The target is a DUF6998 domain-containing protein from an unclassified Ruegeria, and the sequence shown may be just one domain of it. The binding site is made largely of loops and mixes arginines and lysines with nonpolar residues. The binder is a helical minibinder of 72 residues.

Target sequence: MRTEFEILEDVKTLAIEYYNVTEKPLGVTGEIAEFEAARLLDLHLTEAHSEGYDAVRVTGGKRQTVQIKGRRKGKRRSWGMVPSINTDKAFYTVVLVLLTEGFAVHEIWEAPRRAVVDTLDKPGSTARNERRAMPMSKFKSIGHRVWSPASK

Starting binder: DEDEDNLDPEDLAENFLEDYGIGATLTEVKATVEMMLEDGIVSQAYVDDPDAYIAEFEKYYLKYKARMEAAQ

Computed backbone of the complex, before any changes:
Amino acid sequence: MRTEFEILEDVKTLAIEYYNVTEKPLGVTGEIAEFEAARLLDLHLTEAHSEGYDAVRVTGGKRQTVQIKGRRKGKRRSWGMVPSINTDKAFYTVVLVLLTEGFAVHEIWEAPRRAVVDTLDKPGSTARNERRAMPMSKFKSIGHRVWSPASK
Amino acid sequence: DEDEDNLDPEDLAENFLEDYGIGATLTEVKATVEMMLEDGIVSQAYVDDPDAYIAEFEKYYLKYKARMEAAQ
Repeated sequence: MRTEFEILEDVKTLAIEYYNVTEKPLGVTGEIAEFEAARLLDLHLTEAHSEGYDAVRVTGGKRQTVQIKGRRKGKRRSWGMVPSINTDKAFYTVVLVLLTEGFAVHEIWEAPRRAVVDTLDKPGSTARNERRAMPMSKFKSIGHRVWSPASK
Repeated sequence: DEDEDNLDPEDLAENFLEDYGIGATLTEVKATVEMMLEDGIVSQAYVDDPDAYIAEFEKYYLKYKARMEAAQ
């Protein structure tokens, strides 16, 4: 029986092939990002994403809820936008997993809920940004890097 | 630094469709793009020509949206 890690490595390979043939994502980036974030940051994934978070971090008995977002660079010139963040949900932080074209983890960034909400829901901008889009550079400016490869 | 601040209009159009699907209207996403242009969050190639950025974004957005609709 193959491990979850070994199975997901096959999923990455097939997702790359699917994108190369169709120019459409297979829709597995979020699941891969959650797995990698949980593995690298020692998070406990939840099974019920309807509560507005994807994982829980437990430090010294304290429980903090985490929403996990993932972006695969692919053939893009830039990382683009952070996937939509629903600021109406009760999460404590947002974790952003940046994945290379091959689904390897490039970097992981984290931003607190208050900074995210202050950015996305400030007066005068919400009517033009109902989908809560945030550029990658803005997320990095309100957050901090929590993981990178040793060579980086 | 330039890679993270270089939001090419084709890349942005692809991002919006990946994240929001075909249910996001062109009017809705253009309003967000206009907001981003006012905030200076665009490719250096278009920094002095926001109308050209919007035109390129709309072209790719409509093209990729039509492709996705045809695949359903």

Every structure and outcome here is a model's prediction, untested by experiment. Each mutant carries edits to the binder and is compared with the reference, the best design so far, which at first is the starting binder.

How would you describe the impact of Leu7→Lys on binding? Negative, the model predicts. Leu7, in the binder's opening loop, rests against the target's Gly80, whereas the lysine mutant finds no reliable pose. A glycine offers only backbone to lie against, which probably suits a nonpolar side chain better than a charged one.

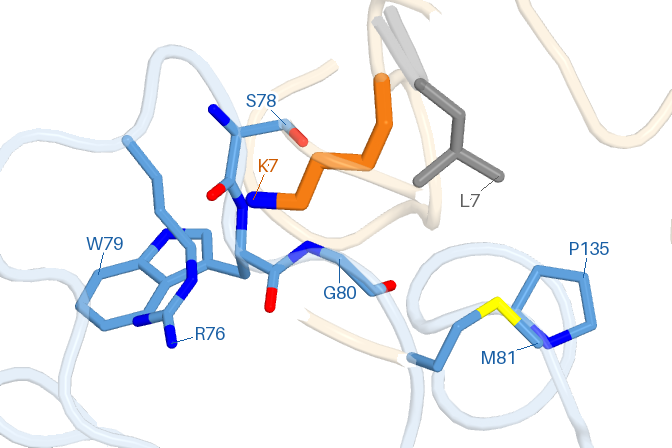
Leu7→Lys, laid onto the reference's pose near the target's Gly80 and Met81, with the old side chain gray, the new one orange and target residues blue. These views use one predicted model apiece and draw its polar contacts as dashes; the discussion ignores those that don't recur across predictions.

Is Met35→Phe a gain or a loss for binding? Seemingly neither; the prediction is a wash. Met35, in the second helix, lies against the target's Arg128 and Asn129. The ring keeps these contacts and also reaches the target's Lys122, Gly124 and Ser125, but touching more surface brings no clear benefit, and methionine stays.

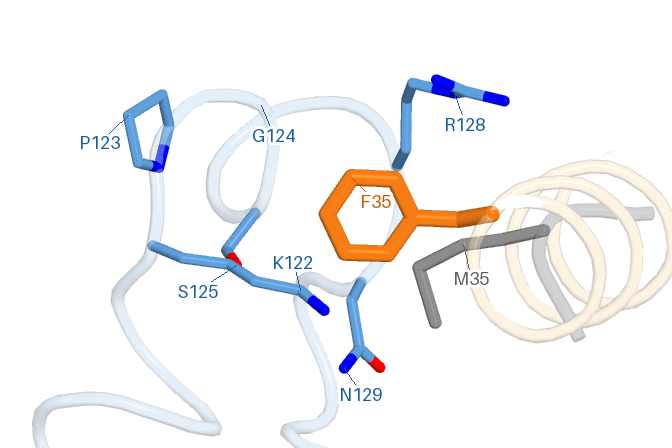
Met35→Phe beside the target's Lys122, Gly124, Ser125, Arg128 and Asn129.

How would you characterise the joint effect of Asn6→Lys and Glu18→Asp? Unfavourable: predicted binding suffers. Asn6, in the opening loop, has a backbone hydrogen bond with the target's Ser78. Glu18, in the first helix, touches the target's Pro25 and forms a salt bridge with its Arg71. The mutant cannot be placed with confidence. Either the positive charge near a basic surface or the shorter acid could be responsible.

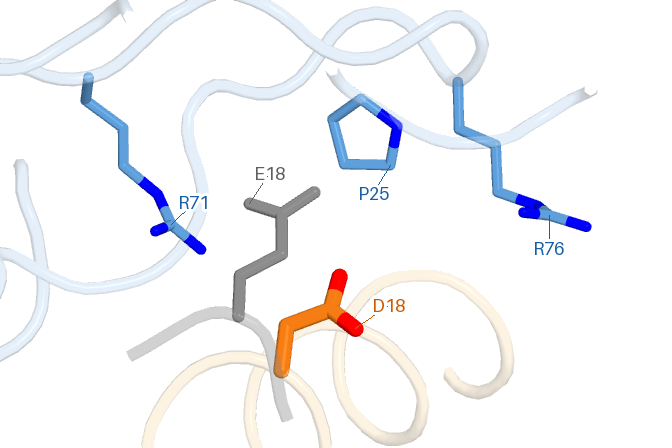
Glu18→Asp near the target's Pro25, Arg71 and Arg76.

What impact does Glu18→Leu have on binding? Most likely negative, by the model's estimate. Again no dependable pose emerges. Leucine could in principle cover the target's Pro25, but it cannot pair with Arg71, which suggests that the glutamate's charge matters here.

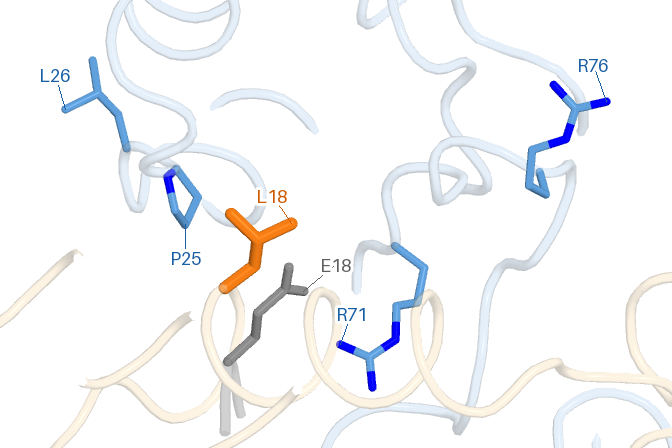
Glu18→Leu near the target's Pro25, Leu26, Arg71 and Arg76.

Are Glu4→Asp and Ile41→Trp together a gain or a loss? Seemingly a large gain in predicted binding. In the opening loop, Asp4 keeps the glutamate's salt bridge to the target's Lys140 and adds contact with its Met136 and Ser137. In the loop after the second helix, Ile41 touches only the target's Pro135, while tryptophan also spreads over Met81, Ala127, Ala133 and Met134. Covering this nonpolar patch is a plausible source of the gain, though neither edit is tried alone. Both are carried into the new reference.

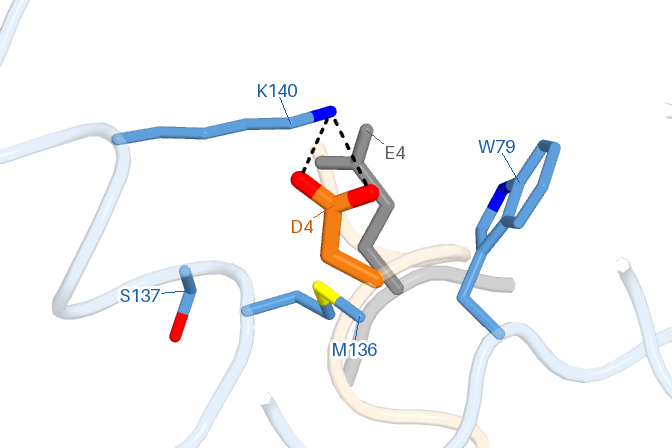
Glu4→Asp beside the target's Trp79, Met136, Ser137 and Lys140.

How does Thr32→Ser affect binding to the target? Unfavourably: binding is expected to weaken. Thr32, in the second helix, sits against the target's Ala127, while serine only grazes the target's Arg131. The binder's Trp41 loses Ala127 too, so threonine's methyl group may help hold this corner together.

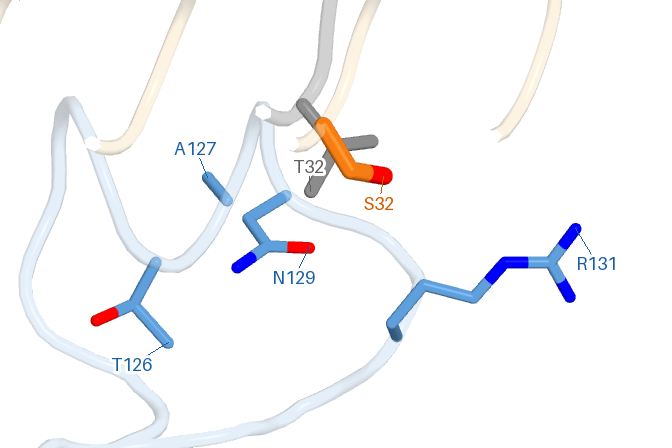
Thr32→Ser near the target's Thr126, Ala127, Asn129 and Arg131.

How would you describe the impact of Met35→Lys? Strongly negative, the model predicts. In this reference Met35 only brushes the target's Gly124, Ser125 and Thr126, and lysine makes equally faint contact with Ala127. Farther off, the binder's Glu10, Glu14 and Asn15 lose packing contacts. The local contacts do little to explain so large a drop, but since phenylalanine was tolerated earlier, positive charge near a basic loop may be the trouble.

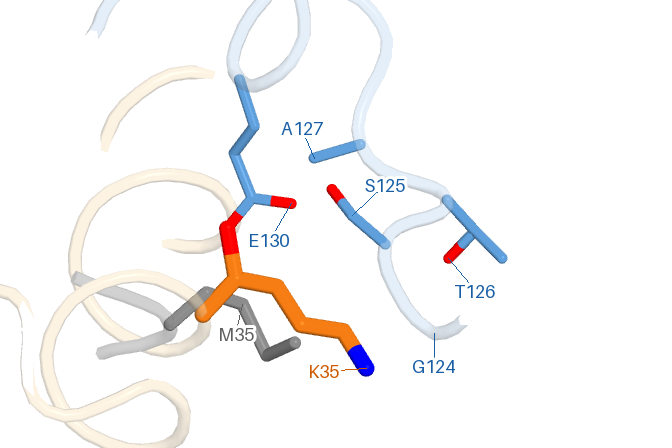
Met35→Lys near the target's Gly124, Ser125, Thr126 and Ala127.

Is Asn15→Asp a gain or a loss for binding? Seemingly a heavy loss, as modelled. Asn15, in the first helix, packs against the target's Arg71 and Met81 and hydrogen-bonds to Arg71 and the Met81 backbone. Aspartate keeps the packing and gains salt bridges to the target's Arg71 and Arg76, but loses the backbone bond. Asparagine's amide can donate a hydrogen bond and a carboxylate cannot, which may count for more than matching charges.

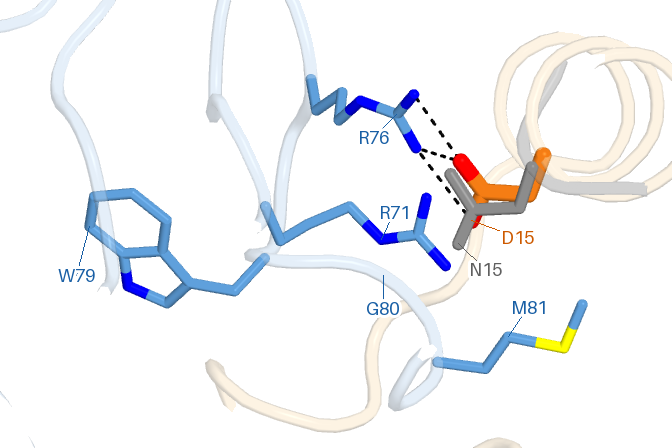
Asn15→Asp among the target's Arg71, Arg76, Gly80 and Met81.

How would you characterise the effect of Leu7→Val? Favourable: predicted binding improves. Valine lies on the target's Gly80 just as leucine does, and the binder's distant Arg67 picks up contact with the target's Lys24. The contacts give no clear reason, though a compact nonpolar group may sit more easily on this backbone. Val7 joins the reference.

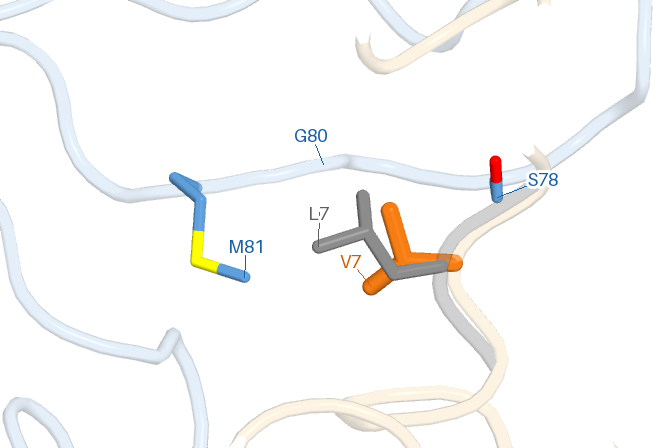
Leu7→Val beside the target's Ser78, Gly80 and Met81.

What impact does Val29→Ala have on binding? Negative, according to the prediction. Neither side chain at this position in the second helix has a lasting contact with the target, so the interface does not explain the result. Valine may support the binder's own fold.

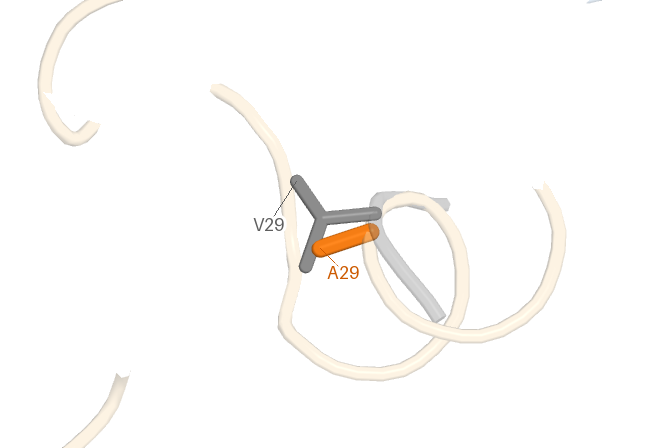
Val29→Ala, with no target residue close enough to be drawn.

Do Glu14→Asp and Tyr20→Trp add up to a gain or a loss? Seemingly a large loss in computed binding. Both lie in the first helix. Glu14 touches and hydrogen-bonds to the target's Tyr19, a link the shorter aspartate loses. Tryptophan still lies against the target's Arg131 but lacks tyrosine's hydrogen bond to its backbone. The pose shifts and the binder's Asp4 loses its packing, with neither edit separately to blame.

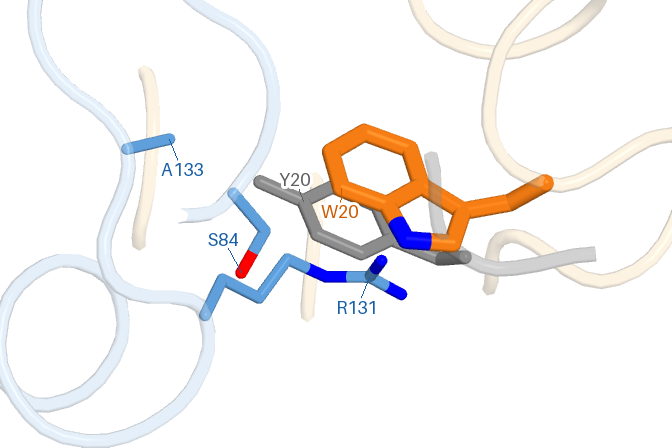
Tyr20→Trp near the target's Ser84, Arg131 and Ala133.

How does Asn15→Met affect binding to the target? Unfavourably: modelled binding suffers. Methionine lies across the target's Arg71, Trp79, Gly80 and Met81 but gives up asparagine's hydrogen bonds to Arg71 and the Met81 backbone. Both replacements at this position lose that backbone bond, strengthening the inference that it matters.

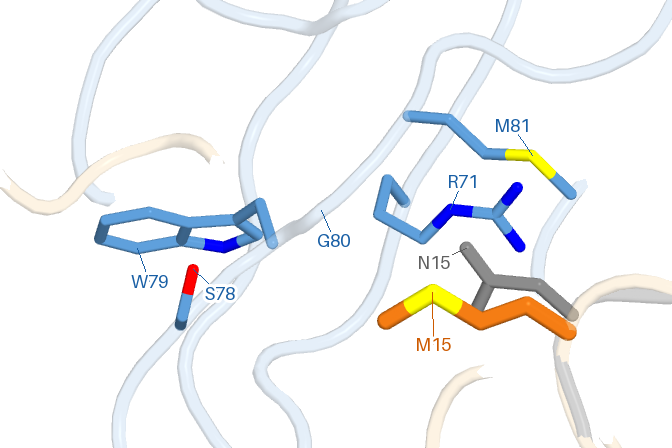
Asn15→Met among the target's Arg71, Trp79, Gly80 and Met81.

How would you describe the impact of Asp5→Asn? Most likely negligible, the model suggests. Either side chain hydrogen-bonds from the opening loop to the target's Ser137, so the charge appears dispensable in this pose. Contacts along the second helix reshuffle without net benefit, and aspartate stays.

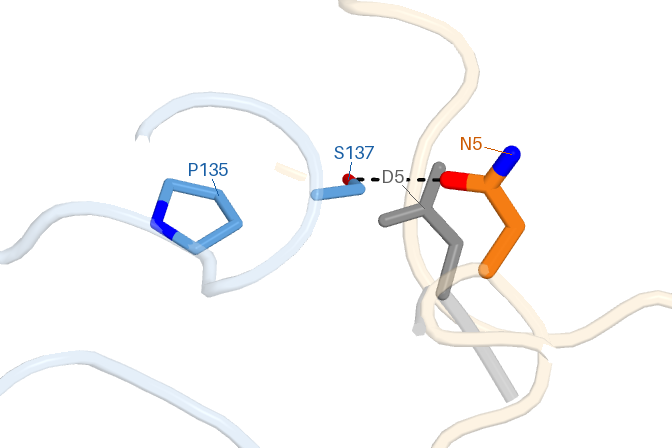
Asp5→Asn beside the target's Pro135 and Ser137.

Is the pairing of Asp19→Glu and Arg67→His a gain or a loss? Seemingly a severe loss in predicted binding. In the first helix, the longer Glu19 keeps contact with the target's Pro83 but trades the salt bridge with Arg71 for hydrogen bonds to Ser84. In the third helix, Arg67 packs against the target's Glu23 and Lys24 and forms a salt bridge with Glu23, while histidine makes no stable contact. Either broken charge pair could contribute.

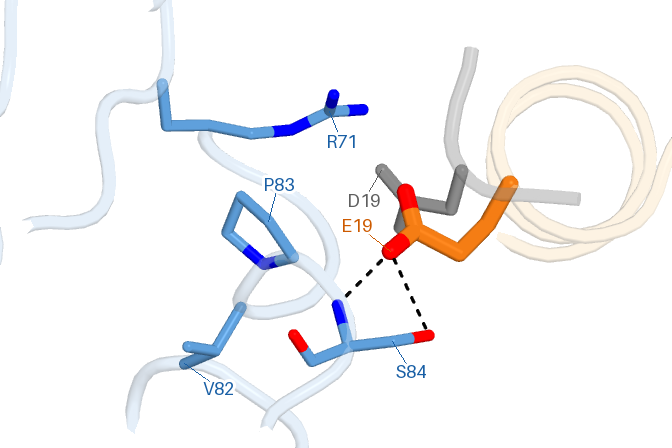
Asp19→Glu near the target's Arg71, Val82, Pro83 and Ser84.

How would you characterise the effect of Leu12→Ile? Favourable: binding is predicted to improve. Both side chains pack from the first helix onto the target's Met81, but the pose shifts. The binder's Val7 now reaches the target's Pro135, its Phe16 meets Ala133, and its Asp5 pairs with Lys140, while Asp4 loses its earlier packing. The different branching may seat the helix better on the nonpolar patch. Ile12 enters the reference.

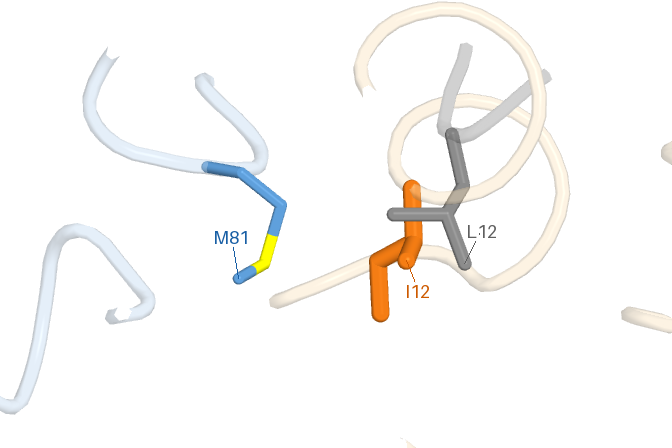
Leu12→Ile beside the target's Met81.

What impact does Glu38→Asp have on binding? Negligible, by the model's estimate. Both acids form a salt bridge from the second helix to the target's Arg128, so length seems to matter little here. The binder's Asp39 gains a hydrogen bond to the target's Ser125 without clear benefit, and glutamate stays.

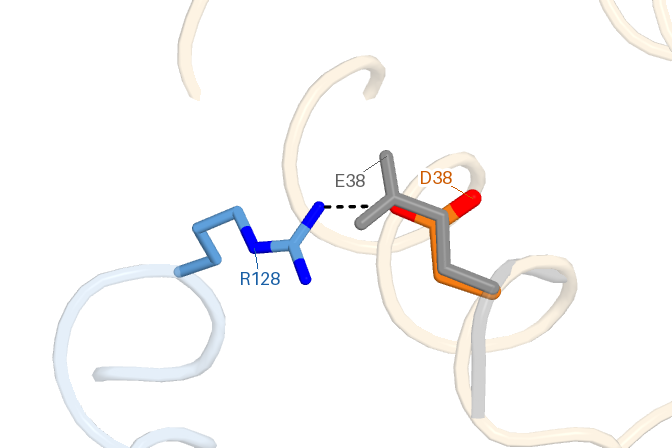
Glu38→Asp beside the target's Arg128.

The best design overall carries Glu4→Asp, Leu7→Val, Leu12→Ile and Ile41→Trp. It is predicted to bind far better than the starting binder, and its interface is modelled with confidence.

Final binder: DEDDDNVDPEDIAENFLEDYGIGATLTEVKATVEMMLEDGWVSQAYVDDPDAYIAEFEKYYLKYKARMEAAQ

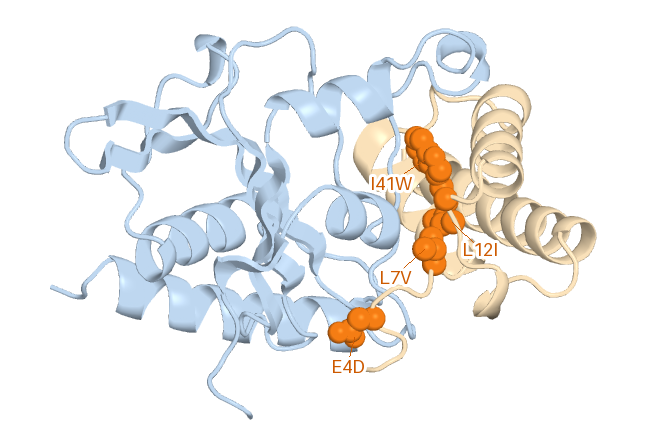
The whole final complex, with the target pale blue, the binder pale orange and the side chains that differ from the start as orange spheres.

The predictions favour a binder that covers the target's Gly80, Met81, Ala133 and Pro135 with nonpolar side chains. These are the compact, branched Val7 and Ile12, supported by Phe16 and Met36, and probably the broad Trp41, whose gain came together with Asp4. They also favour an amide at binder position 15 to bond with the target's Met81 backbone, threonine at 32 and valine at 29.

Around this centre, the favoured design meets the target's basic residues with acids: Glu18 and Asp19 for Arg71, Asp11 and Glu14 for Arg76, Glu28 for Arg131, and either acid at 38 for Arg128. The predictions count against lysine at binder positions 7 and 35, leucine at 18, and giving up Asn15's backbone bond for extra charge or bulk. Glu14, Asp19, Tyr20 and Arg67 are safest kept, although the evidence for each comes only from paired edits.